Researcher: Which surface of the target, the thiamine biosynthesis protein ThiS, does this nanobody cover? Here are the starting sequences.

Target: MSDFITITLNGEHFSTAAQTTLSSLVEQLGMAQGRIAIERNREIVPRSEHAATALENGDVIEIVHAIGGG

Nanobody: QVQLVESGGGLVQAGGSLRLSCAASGYISDFVQLGWYRQAPGKERELVAGIYIRDDKTYYADSVKGRFTISRDNAKNTVYLQMNSLKPEDTAVYYCAAERFSGPLSTYWGQGTQVTVSS

Modeller: It covers strands near the target's N-terminus, including Phe14 to Ala17, and a helical patch around Gln28 and Leu29. All three CDRs and some framework residues take part. Every structure and outcome here is computed, not measured. Nanobody numbering is sequential, not an antibody scheme.

Researcher: What does R54V in CDR2 do?

Modeller: It is predicted to be tolerated. Arginine hydrogen-bonds to the target's Glu27 backbone and touches Gln28 and Gly30, while valine reaches only Gln28. Those extra contacts appear dispensable, and the parent sequence stays.

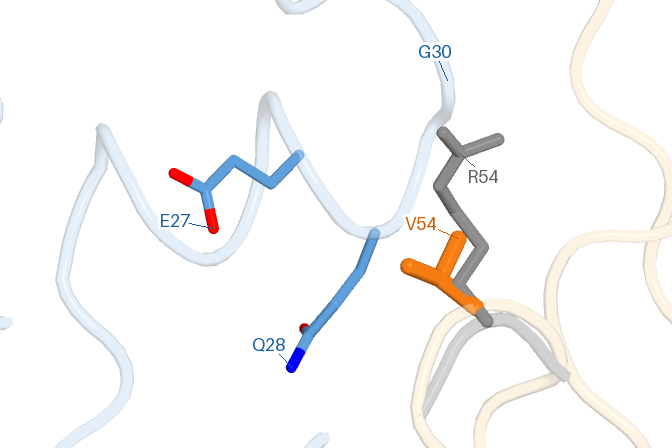
R54V beside target Glu27, Gln28 and Gly30, with the old side chain gray, the new one orange and target residues blue. Only one of the repeated predictions is pictured each time, with dashes for its possible hydrogen bonds; the text counts only contacts that most of the models share.

Researcher: And V32I in CDR1?

Modeller: That is expected to hurt, so valine stays. Both side chains rest on target Phe14 and Leu29, leaving the loss unexplained by contacts.

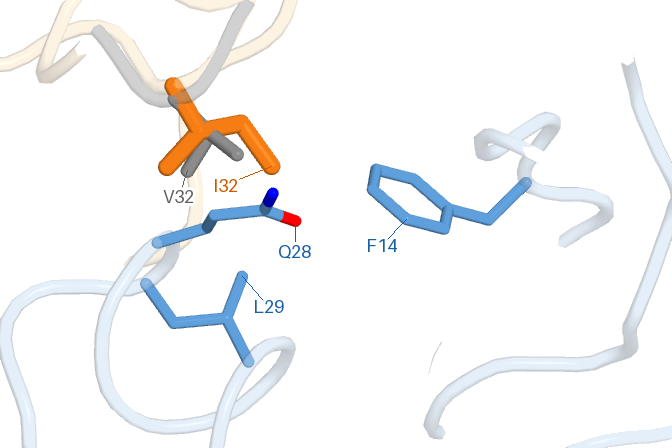
V32I with target Phe14, Gln28 and Leu29.

Researcher: How does K57I in CDR2 fare?

Modeller: It comes out behind in the prediction and is dropped. Lysine grazes target Ala17, and isoleucine grazes Ala17 and Gln28. Binder Lys65 also loses target Asp3. A greasy side chain may bury too little here to be useful.

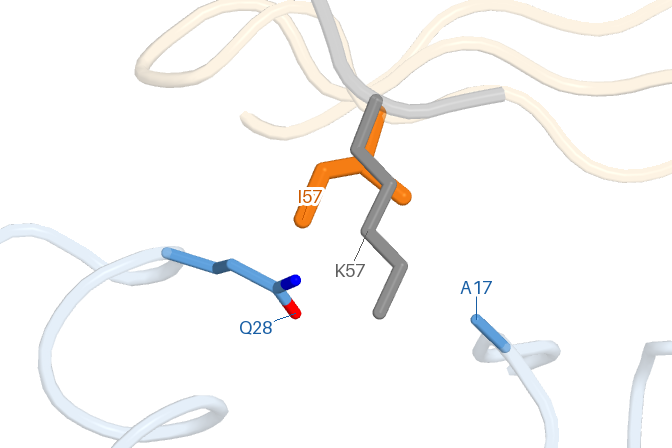
K57I with target Ala17 and Gln28.

Researcher: What about Y52L/D55N/G103D, spanning CDR2 and CDR3?

Modeller: Predicted binding is about level, so the parent sequence stands. Tyr52 hydrogen-bonds to target Thr16 and the Ala17 backbone, whereas leucine keeps only the packing against Gln28. Binder positions 55 and 103 lose their hydrogen bonds to target Gln28 and Asn10, respectively. New contacts, including binder Gln33 bonding to Thr16, may compensate.

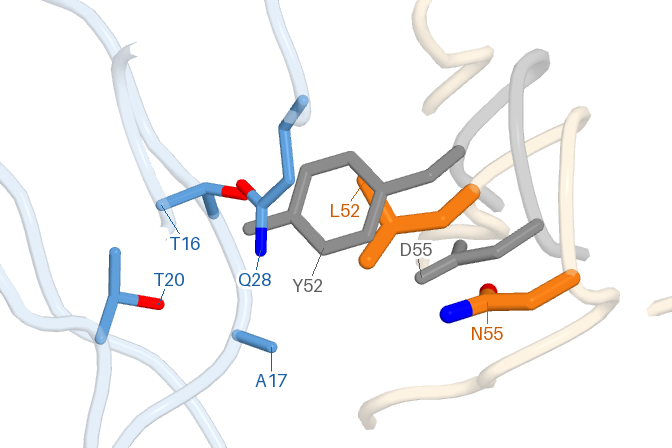
Y52L/D55N with target Thr16, Ala17, Thr20 and Gln28.

Researcher: And R54N/Y59W/F101L, in the same loops?

Modeller: It is predicted to be severely damaging and is discarded. In the parent sequence, binder Tyr59 lies across target Asp3, Phe4 and Ser15 to Ala17, while Phe101 covers Leu9, Asn10, Leu29 and Met31. Altering both broad contacts may be too much, but the mutant has no reliable placement, and no single substitution can be blamed.

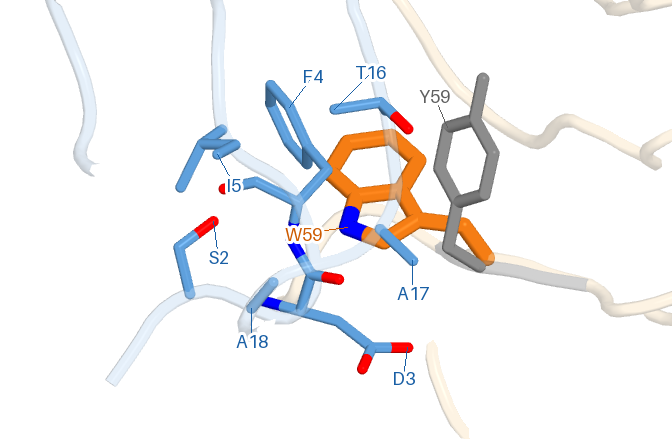
Y59W laid onto the earlier design's pose, with target Ser2 to Ile5 and Thr16 to Ala18.

Researcher: What does Y52I do alone?

Modeller: It gives a predicted gain and becomes the parent sequence. Isoleucine gives up tyrosine's hydrogen bonds and keeps the packing on target Gln28, while binder Lys57 settles against target Ala17. A compact hydrophobic side chain may fit better here. Leucine makes similar contacts, but its accompanying substitutions obscure its own effect.

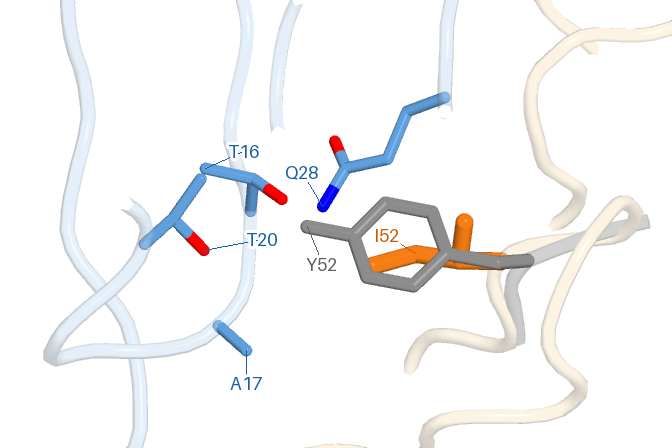
Y52I with target Thr16, Ala17, Thr20 and Gln28.

Researcher: How about L105W in CDR3?

Modeller: Predicted binding is far weaker, so leucine stays. Leucine touches target Glu12 and Phe14. Tryptophan adds Leu9 and Leu29, plus a hydrogen bond to the Leu9 backbone, but binder Glu99 loses Phe14. The large ring may crowd its neighbours, costing more than it adds.

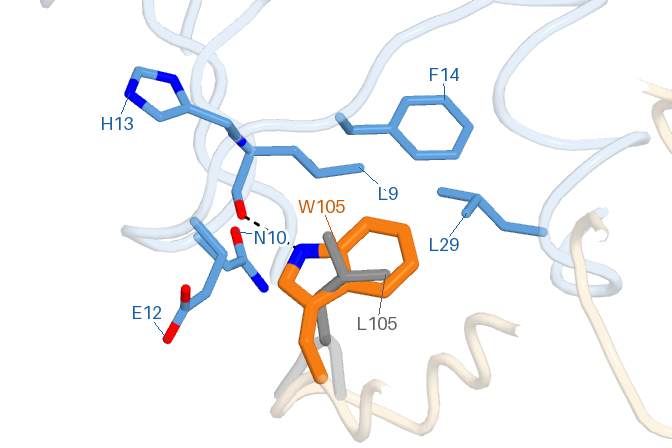
L105W with target Leu9, Asn10, Glu12 to Phe14 and Leu29.

Researcher: And V32Y/R54L/K57F, across CDR1 and CDR2?

Modeller: This mutant is a large predicted loss and is set aside. Tyr32 extends beyond valine's contacts to target Thr16, Leu25 and Gln28, hydrogen-bonding to Thr16 and Gln28. Leu54 touches target Glu27 and Gln28, Phe57 retains Ala17, and binder Tyr60 loses a backbone hydrogen bond to Asp3. Added bulk may strain the fit, though the cause is not isolated.

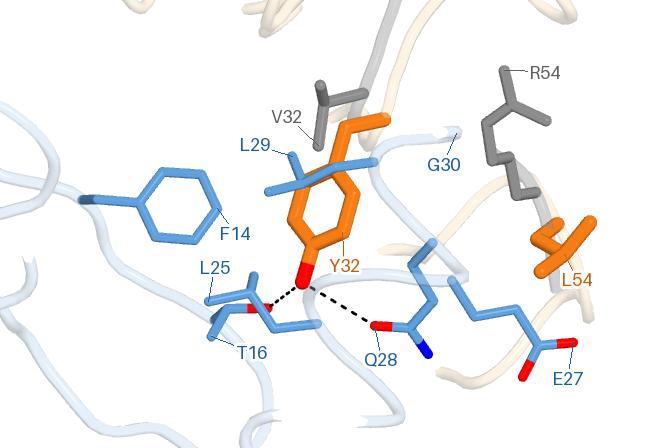
V32Y/R54L with target Phe14, Thr16, Leu25 and Glu27 to Gly30.

Researcher: What does V32I do alongside Ile52?

Modeller: Here it is predicted to be tolerated, without being adopted. Isoleucine adds target Gln28 to Phe14 and Leu29, while binder Gln33 loses Phe14. The cost of the extra carbon seems to depend on its surroundings.

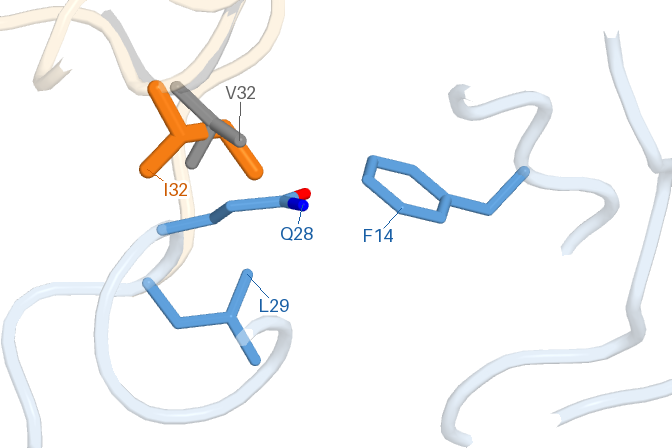
V32I with target Phe14, Gln28 and Leu29.

Researcher: And I28T in CDR1?

Modeller: The prediction hardly moves, and isoleucine stays. Neither side chain has lasting contact with the target, so polarity here probably matters little.

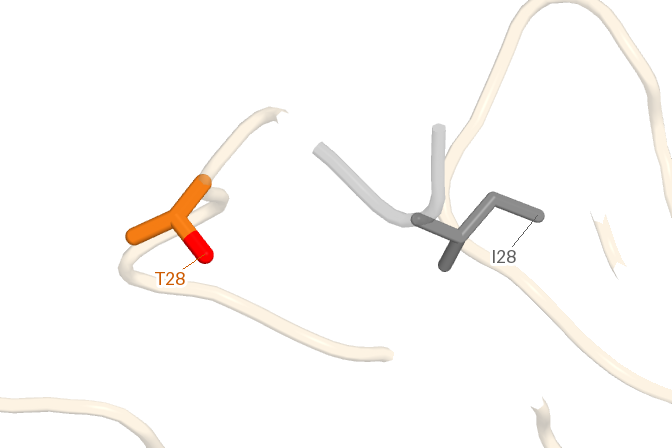
I28T with the old binder laid onto the new pose and no target residue close enough to draw.

Researcher: What about Q33E, also in CDR1?

Modeller: It is expected to hurt badly and is rejected. Glutamine lies against target Phe14 and hydrogen-bonds to the Ser15 backbone. The mutant cannot be placed with confidence. Glutamate has almost the same shape, but it lacks the amide hydrogen-bond donor and would put a charge in the interface, either of which could explain the loss.

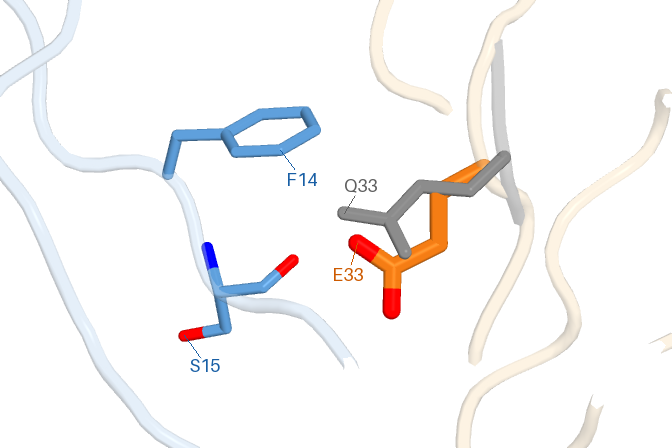
Q33E laid onto the earlier design's pose, with target Phe14 and Ser15.

Researcher: How does R100K in CDR3 fare?

Modeller: Predicted binding is essentially unchanged, and arginine stays. The positive charge is preserved, and neither residue steadily touches the target.

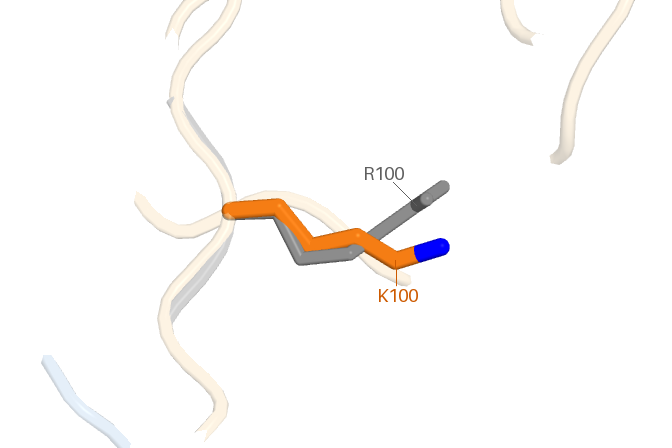
R100K, with no target residue close enough to draw.

Researcher: And L105I?

Modeller: It comes out level in the prediction and is not kept. Isoleucine retains target Glu12 and Phe14 and adds Leu9, while binder Phe101 loses Asn10. Set beside tryptophan, this suggests that the site accepts a change of shape more readily than a large increase in size.

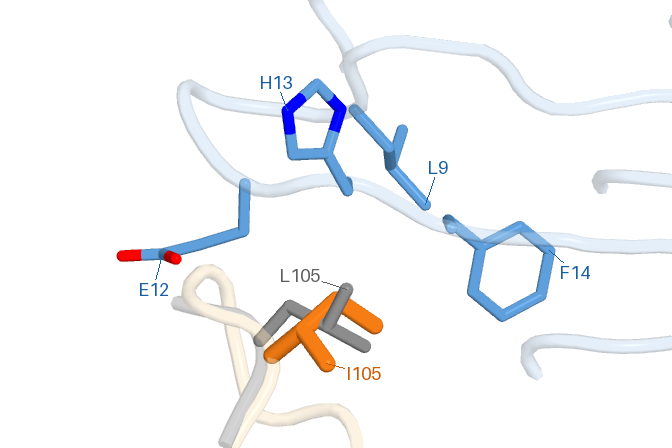
L105I with target Leu9 and Glu12 to Phe14.

Researcher: What about T58V in CDR2?

Modeller: It is predicted to be neutral, so threonine remains. Both residues only brush target Asp3, and the hydroxyl apparently contributes little.

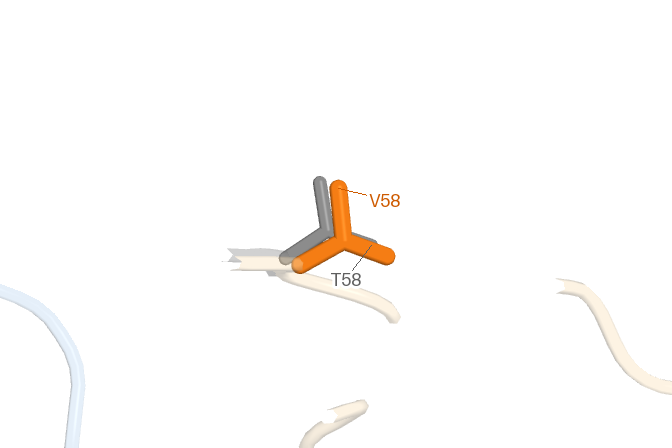
T58V, with no target residue close enough to draw.

Researcher: And Y59L, next door?

Modeller: It is predicted to be advantageous and joins Y52I in the parent sequence. Leucine keeps target Phe4 and Ser15 to Ala17, losing Asp3 and tyrosine's hydrogen bond to the Ser15 backbone. Binder Asp55 regains a hydrogen bond to target Gln28. Hydrophobic packing seems sufficient here, though the contacts do not clearly explain the gain.

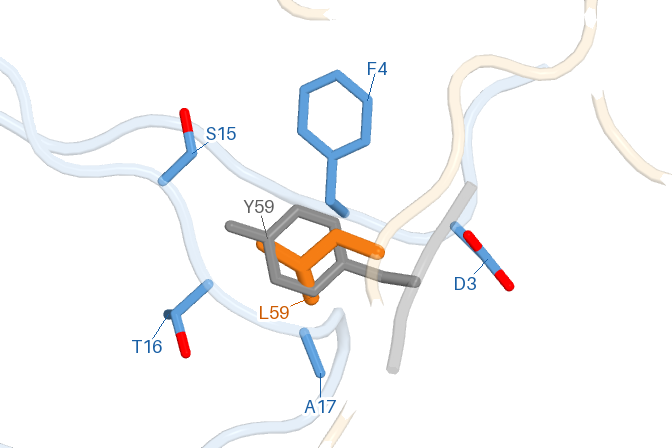
Y59L with target Asp3, Phe4 and Ser15 to Ala17.

Researcher: What does L34Y/R54L/L59Y do?

Modeller: Predicted binding is stronger, and all three are kept. Tyr59 recovers target Asp3 and the Ser15 hydrogen bond. Leu54 lies against target Glu27, replacing arginine's contacts with Gln28 and Gly30. Position 34, in CDR1, has no stable target contact either way, so any effect is probably indirect. Since restoring Tyr59 alone would undo the previous gain, the benefit presumably involves L34Y, R54L or both.

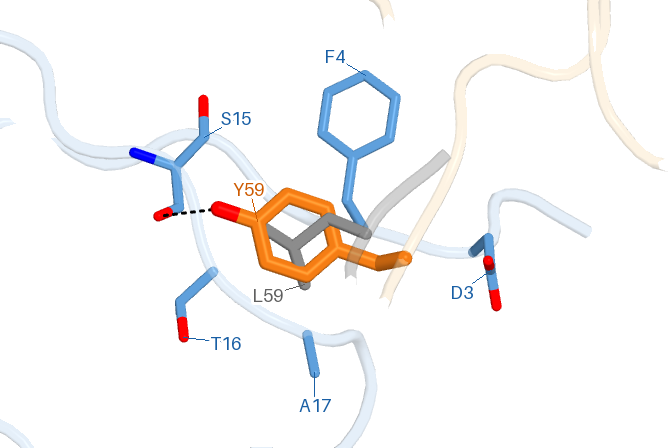
L59Y with target Asp3, Phe4 and Ser15 to Ala17.

Researcher: Which design is best overall?

Modeller: This last one, which differs from the start by L34Y/Y52I/R54L. It comes out far ahead of the start in the prediction, with a confidently modelled interface.

Final nanobody: QVQLVESGGGLVQAGGSLRLSCAASGYISDFVQYGWYRQAPGKERELVAGIIILDDKTYYADSVKGRFTISRDNAKNTVYLQMNSLKPEDTAVYYCAAERFSGPLSTYWGQGTQVTVSS

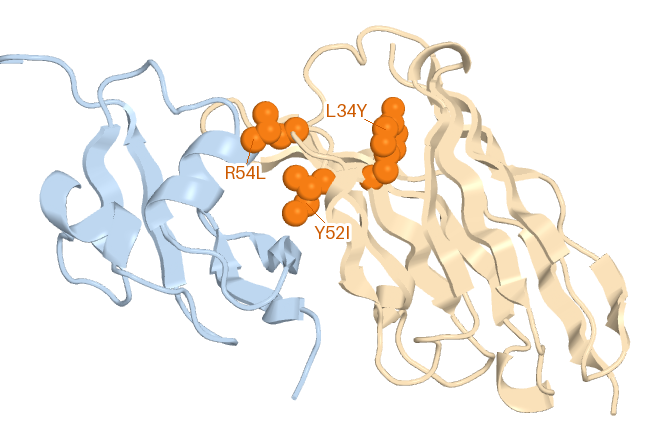
The final complex, with the target pale blue, the binder pale orange and side chains that differ from the start as orange spheres.

Researcher: So what does this target want from a binder?

Modeller: The predictions favor moderately sized hydrophobic side chains on the binder: Val32 against target Leu29, Ile52 against Gln28, and leucine or isoleucine at 105 against Glu12 and Phe14. They favor neutral Gln33 bonding to the Ser15 backbone, and tyrosine or leucine at 59 across Phe4 and Ser15 to Ala17. The best design also keeps binder Phe101 on the target's Leu9, Leu29 and Met31 patch, places Leu54 against Glu27, and pairs framework Lys65 with Asp3 in a salt bridge, though none of these is tested alone.

The predictions argue against glutamate at binder position 33, tryptophan at 105 and isoleucine at 57, with less certain warnings about bulky aromatics at 32 and altering 59 and 101 together. On this surface, a comfortable fit appears to matter more than additional contacts.